The target is a plasmid stabilization protein from Niveispirillum.

Target sequence: MASYEFSALAEEDALDIWCHIAADRPLAADRMLSRIHQAATRCAAFPGLGRRRLELSDDARVLPVDSYLLIYHAVPTGIIIDRILHAARDIDTEFSE

Starting nanobody, numbered sequentially along the chain: QVQLQESGGGLVQAGGSLRLSCAASERTDSINVMGWFRQAPGREREFLAQISWRHGTTYYAESVKDRTTISRDNAKNTVYLEMNNLNADDTGIYFCAASEWHIAFGEGFYQYWGQGTQVTVSS

Predicted starting complex, target first:
């Protein structure tokens, strides 16, 4: 069965997202985390689901999840989630430097 | 499938430390996060700490973060909890838990639970 794994940075991204939302709305934070895991599962099953973003890297793909971007690449067993970044703020800074 | 076994509980004097361990079964391929919870009598189960199995990323409940350390030994399939400066409010049953999710915080994200180990803090 195809699977997904988080990079160390993606784990930190997910923790930051959860903590940010949970400060006011812990149930919404849990729902957002569940949606991220569900999206990762879909991308593992269908690695081409996200759009290719060659400006990020040769094999990077991006799938929106609400206001966040799931950034991943395919591997033989599924995918690796590289980052989970806020769509409006972070993508060019995290990859252009 | 995955079985978790806590050890290290018992009677501890106030001001002392607890050092718990939790061994996971050899079939842990689907486990990504290990965590510790506790439950005082008549209260709801409380999250204490979690650690990512693969990368070692930790997160601690604010109420205990200043005196608590979670760590892991992947070679032994074991996670550890150390808590210092114990007081009577730390008395309760301490549970090890494991999650197939890569990040998990609430107890609903944990699929596997140990039987719990009693920790009693005396004055």
């Amino acid at each position: 069965m195809a699977s997904y794994e988080f990079s160390a940075l993606a784990e930190e991204d997910a923790l930051d997202i959860w903590c940010h939302i949970a400060a006011d709305r812990p149930l919404a934070a849990d729902r957002m985390l569940s949606r991220i895991h569900q999206a990762a599962t879909r991308c593992a099953a269908f690695p081409g689901l996200g759009r290719r973003r060659l400006e990020l890297s040769d094999d990077a793909r991006v799938l929106p999840v609400d206001s966040y971007l799931l950034i991943y690449h395919a591997v033989p067993t599924g995918i690796i989630i590289d980052r989970i970044l806020h769509a409006a703020r972070d993508i060019d800074t995290e990859f252009s430097e | 499938q995955v079985q978790l076994q806590e050890s290290g509980g018992g009677l501890v004097q106030a001001g002392g430390s607890l050092r718990l361990s939790c061994a996971a079964s050899e079939r842990t391929d689907s486990i990504n996060v290990m965590g510790w919870f506790r439950q005082a009598p008549g209260r709801e189960r409380e999250f204490l700490a979690q650690i990512s199995w693969r990368h070692g990323t930790t997160y601690y409940a604010e109420s205990v973060k200043d005196r608590t350390t979670i760590s892991r030994d992947n070679a032994k399939n074991t996670v550890y909890l150390e808590m210092n400066n114990l007081n009577a409010d730390d008395t309760g049953i301490y549970f090890c838990a494991a999650s197939e999710w890569h990040i998990a915080f609430g107890e609903g994200f944990y699929q596997y639970w140990g039987q719990g180990t009693q920790v009693t803090v005396s004055s």

All structures here are computed, and each mutation's effect is inferred from the modelled interface rather than measured.

## Candidate 1

Problem. What do H55Y in the nanobody's CDR2 and I103F in CDR3 do?

Solution. They are expected to reduce affinity, so the starting design remains the template. Y55 preserves the histidine's contacts. F103 reaches target I36 but loses contact with E11 and the backbone hydrogen bond to H37, while binder T57 loses its bond to E11. The ring may be too bulky here.

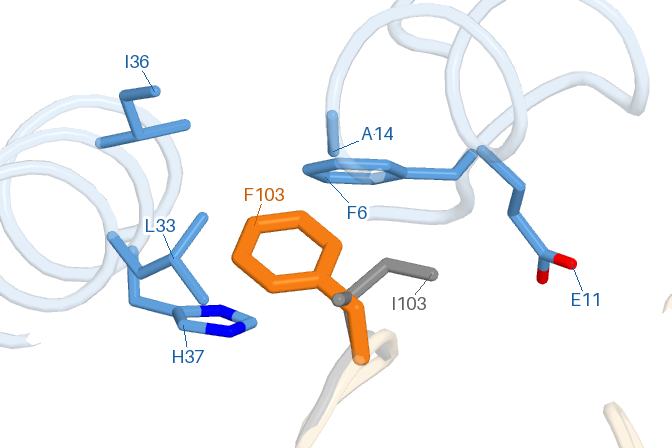
I103F near target F6, I36 and H37, with the old side chain gray, the new one orange and target residues blue. Here and below, any dashes link polar atoms that lie close in one sampled model; the description keeps to bonds found in a majority of the models.

## Candidate 2

Problem. How do R54K in CDR2 and W101Y in CDR3 fare?

Solution. The predicted effect is neutral, and the template stays. Lysine, also positive, keeps the salt bridge to target E5. Y101 retains target H37 but leaves S34, suggesting that tryptophan's full bulk is dispensable.

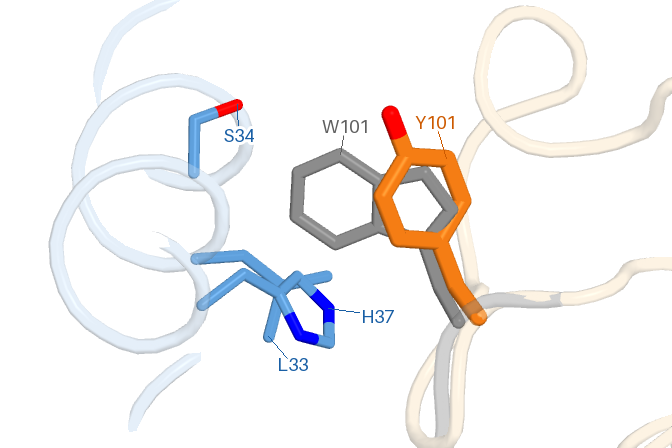
W101Y beside target L33, S34 and H37.

## Candidate 3

Problem. What follows from S52N in CDR2 with I103L?

Solution. The candidate ranks lower. N52 loses serine's hydrogen bond to target E11, and L103, branching differently from isoleucine, loses target A14 and L33. Binder Y59 gains a bond to E11, but H55 parts from target F6, S7 and A8.

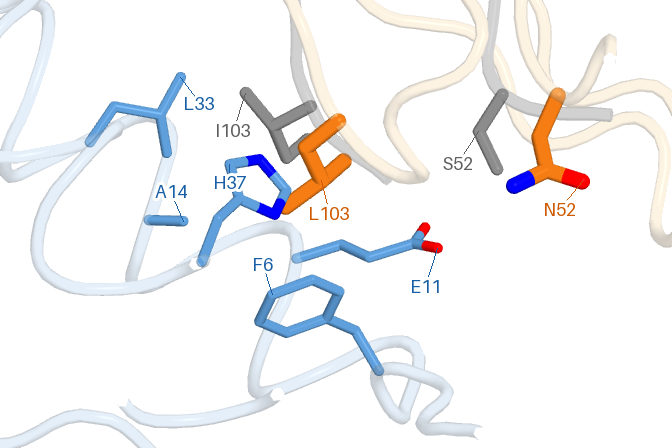
I103L and S52N with target F6, E11, A14 and L33.

## Candidate 4

Problem. What happens when CDR3 takes H102P and I103V?

Solution. The modelled interface improves, and this becomes the template. P102 gives up target E5 and a hydrogen bond to Y4's backbone, but still lies against the strand's Y4 and F6 rings. V103 keeps isoleucine's contacts and also rests against H37, while binder F105 gains target A14. Proline may stiffen the loop and valine may fit more snugly, though neither is tested alone.

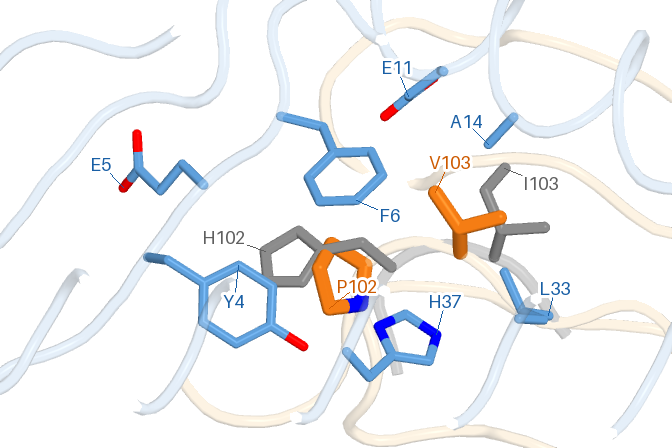
H102P and I103V with target Y4, F6 and H37.

## Candidate 5

Problem. What is the effect of T57R in CDR2 with V103Q?

Solution. The candidate ranks far lower. The template's T57 hydrogen-bonds to target E11, and V103 nestles among F6, A14 and L33. Polar glutamine plausibly suits that greasy patch poorly, but the new binding geometry is too uncertain to interpret.

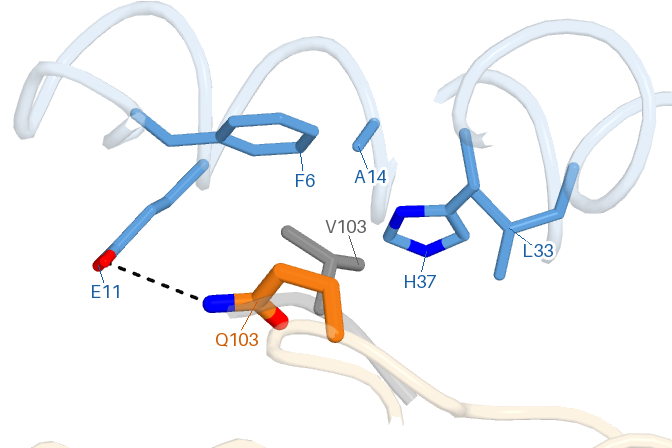
V103Q with target F6, E11, A14 and L33.

## Candidate 6

Problem. How does CDR3 respond to F105H and F109Y?

Solution. The modelled interface deteriorates sharply. Of F105's target partners A14, L15, W18 and L33, H105 keeps only W18. Y109 holds target D30 but loses L33, S34 and H37. Both replacements are more polar, probably a poor match for the hydrophobic parts of these helices.

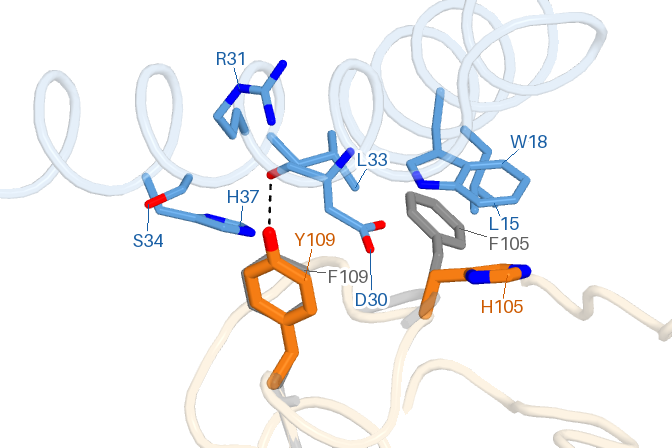
F105H and F109Y with target L15, W18, D30 and L33.

## Candidate 7

Problem. What do W101L and G108R in CDR3 bring?

Solution. They are expected to enhance affinity, and both enter the template. L101 keeps target H37 while releasing Y4, and binder V103 loses target L33. R108 reaches target D30, where glycine made no lasting contact. A positive charge near this aspartate may help, although the mutations' contributions cannot be separated.

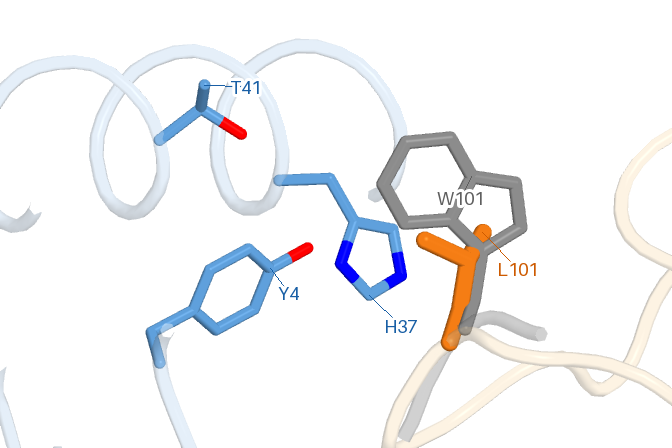
W101L beside target Y4, H37 and T41.

## Candidate 8

Problem. What comes of P102A and G106Q in CDR3?

Solution. The predicted effect is strongly negative. A102 keeps target F6 but loses Y4. Q106 leans on target W18, which glycine only grazed, while binder F109 loses target S34 and H37. Replacing proline and glycine could disturb the loop's shape.

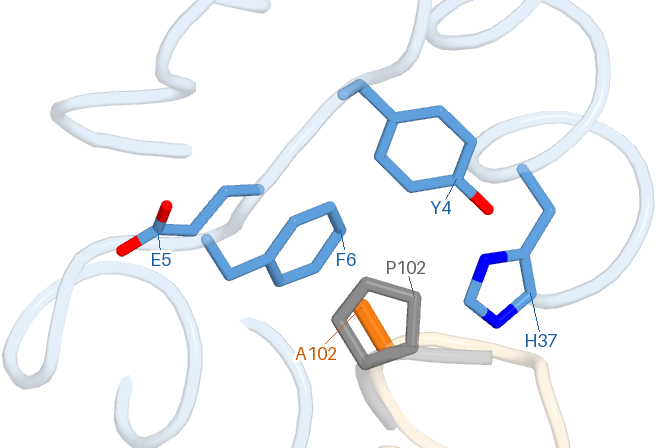
P102A beside target Y4 and F6.

## Candidate 9

Problem. How do P102Y and G106K compare with the template?

Solution. They rank far lower. Y102 gains hydrogen bonds involving target Y4 and H37, and K106 forms a salt bridge with D30. However, binder V103 loses target F6, E11 and its backbone bond to H37. Tyrosine appears to displace its neighbour, so the added contacts may come at the expense of better ones.

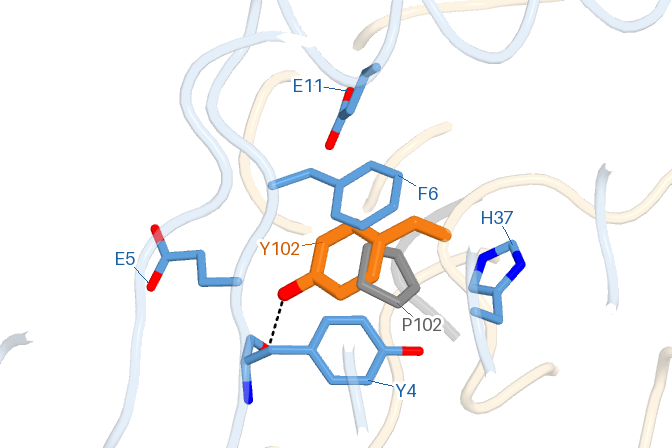
P102Y with target Y4, F6, E11 and H37.

## Candidate 10

Problem. What if P102A is paired with Y59N in CDR2?

Solution. A large reduction in affinity is expected. A102 again loses target Y4. The shorter N59 retains target L15 but cannot reach W18 and C19 as tyrosine did. Both lose nonpolar surface, and the repeated drop with P102A suggests, without proving, that proline matters.

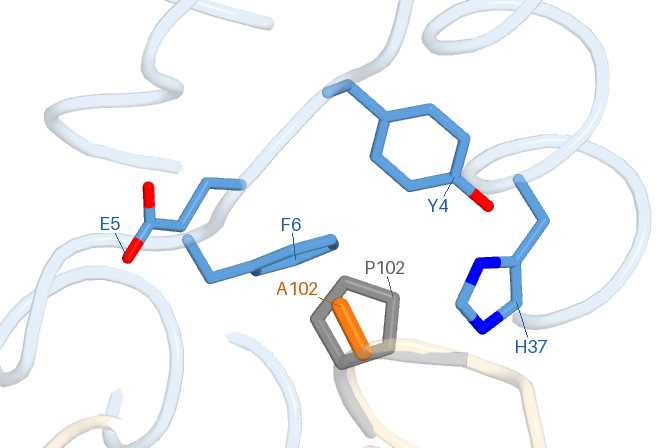
P102A near target Y4, E5 and F6.

## Candidate 11

Problem. What do A104S and F109P do in CDR3?

Solution. The modelled interface deteriorates greatly. S104, like alanine, only brushes target L33. P109 abandons the phenylalanine's contacts with target D30, L33, S34 and H37. Proline is the likelier cause, being short and restricting the backbone.

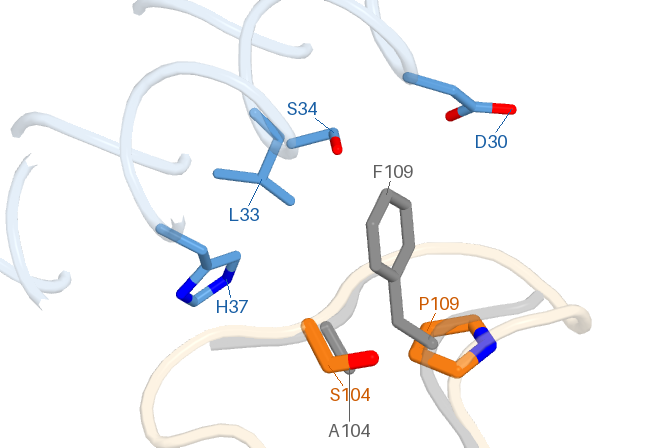
A104S and F109P with target D30, L33, S34 and H37.

## Candidate 12

Problem. How does H55Y fare alongside F105Y?

Solution. The candidate ranks lower. Both tyrosines preserve their predecessors' contacts, and Y105 adds hydrogen bonds to the target backbone at E11 and L15. Binder R108 gains a salt bridge to target D30, while F109 loses H37. These contacts do not readily explain the drop, though burying a hydroxyl may be costly.

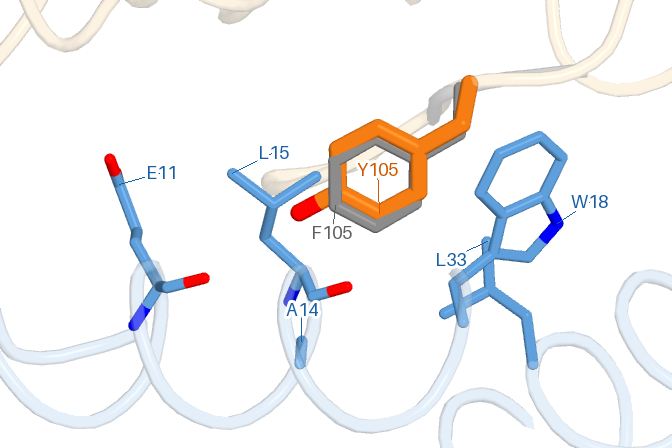
F105Y among target E11, A14, L15, W18 and L33.

## Candidate 13

Problem. What results from T58S in CDR2 with V103A?

Solution. The predicted effect is negative. Binder position 58 loses only a marginal contact with target L15. A103 retains target F6 and the backbone bond to H37 but loses E11 and A14, suggesting that alanine underfills the site.

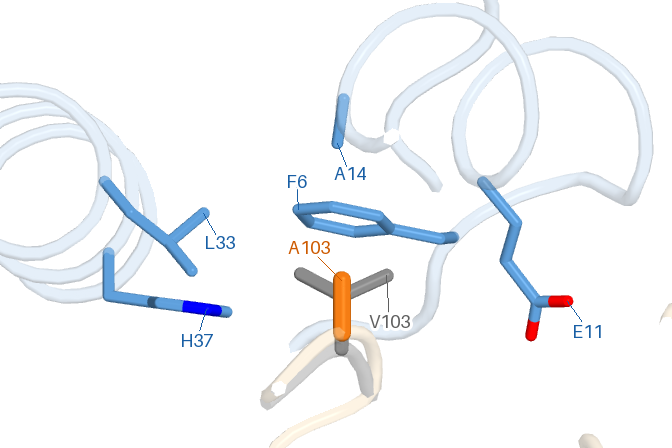
V103A with target F6, E11, A14 and H37.

## Candidate 14

Problem. What happens when F105Y accompanies L101S?

Solution. The pair ranks far lower. Y105 repeats its backbone hydrogen bonds, and binder F109 again loses target H37. Small, polar S101 scarcely reaches H37, which leucine covered. The steeper fall than in candidate 12 hints that position 101 needs some bulk.

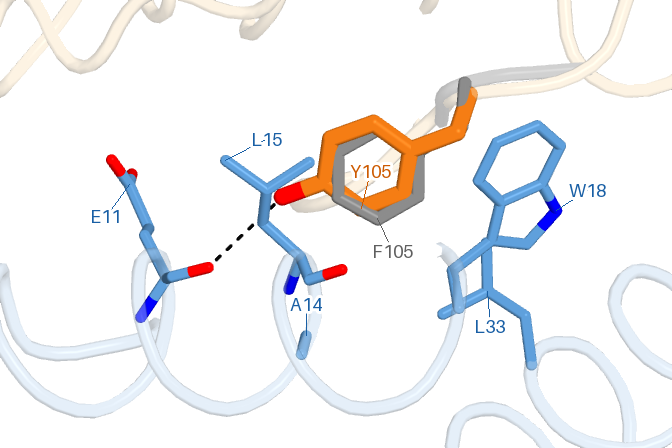
F105Y near target L15, W18 and L33.

## Candidate 15

Problem. What is the effect of T57I with F109L?

Solution. They are expected to reduce affinity. I57 touches target A8 and E11 but lacks the hydroxyl that bonded to E11. L109 keeps only L33 of phenylalanine's target partners, and binder R108 loses target D30. Both sites may contribute to the decline.

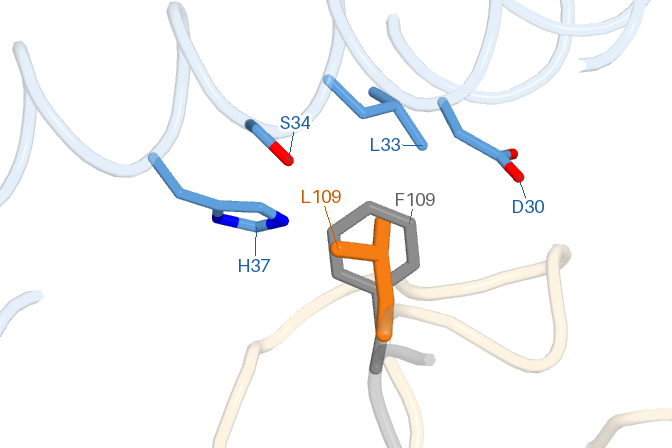
F109L beside target D30, L33, S34 and H37.

## Candidate 16

Problem. What is the effect of S52K with F109L?

Solution. The modelled interface improves, and both mutations join the template. K52 replaces serine's hydrogen bond to target E11 with a salt bridge, and L109 keeps target L33 and S34 while releasing D30 and H37. Binder Y59 now bonds to E11, framework F47 meets target W18, and R108 reaches L27. Binder R54 loses its salt bridge to target E5, and H55 its hold on F6 and S7. Since F109L also appears in a lower-ranked candidate, the charge pairing is the likelier benefit, though it is not isolated.

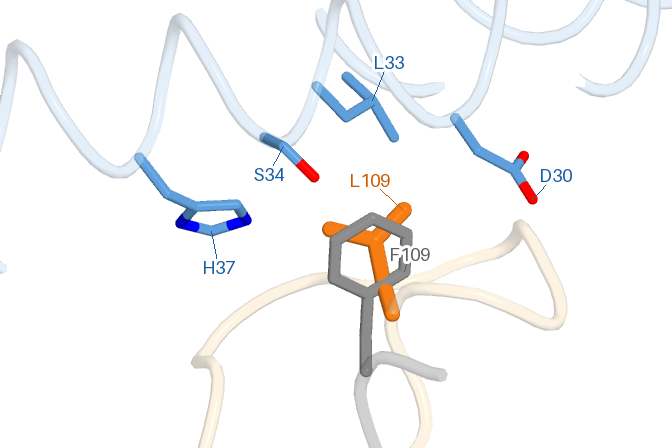
F109L with target L33, S34 and neighbouring D30 and H37.

## What the target wants

Candidate 16 is the best overall, ranking far higher than the start with a confidently predicted interface. It carries S52K, W101L, H102P, I103V, G108R and F109L.

Final sequence: QVQLQESGGGLVQAGGSLRLSCAASERTDSINVMGWFRQAPGREREFLAQIKWRHGTTYYAESVKDRTTISRDNAKNTVYLEMNNLNADDTGIYFCAASELPVAFGERLYQYWGQGTQVTVSS

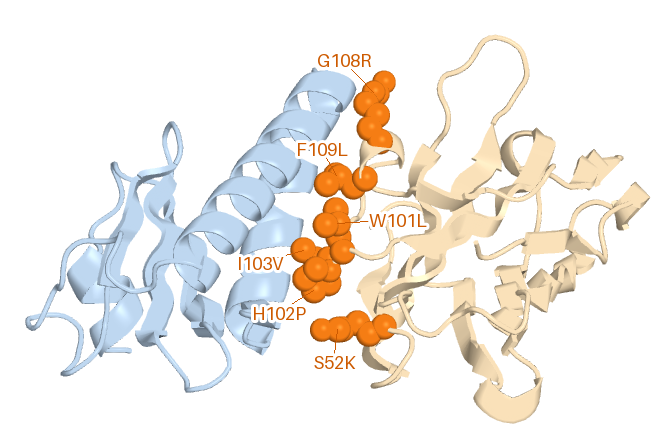
The final complex, with the target pale blue, the binder pale orange and the mutated side chains as orange spheres.

The predictions favor a hydrophobic CDR3 flanked by positive charges. Binder P102 lies against target Y4 and F6, and compact, branched V103 sits by F6 with its backbone bonded to H37. F105 supplies a nonpolar ring for target A14, L15, W18 and L33. Leucine suffices at 101, against H37, and can serve at 109, against L33 and S34. Binder K52 and R108 pair with the target's acidic E11 and D30, while Y59 bonds to E11 and covers L15.

The predictions disfavor candidates that replace P102, V103 or G106, make position 105 more polar, put small polar residues at 59 or 101, put tyrosine at 55, remove T57's hydroxyl, or place proline or tyrosine at 109. Because mutations come in pairs, these are tendencies. Extra hydrogen bonds and salt bridges appear to be a poor trade when they disturb the hydrophobic fit.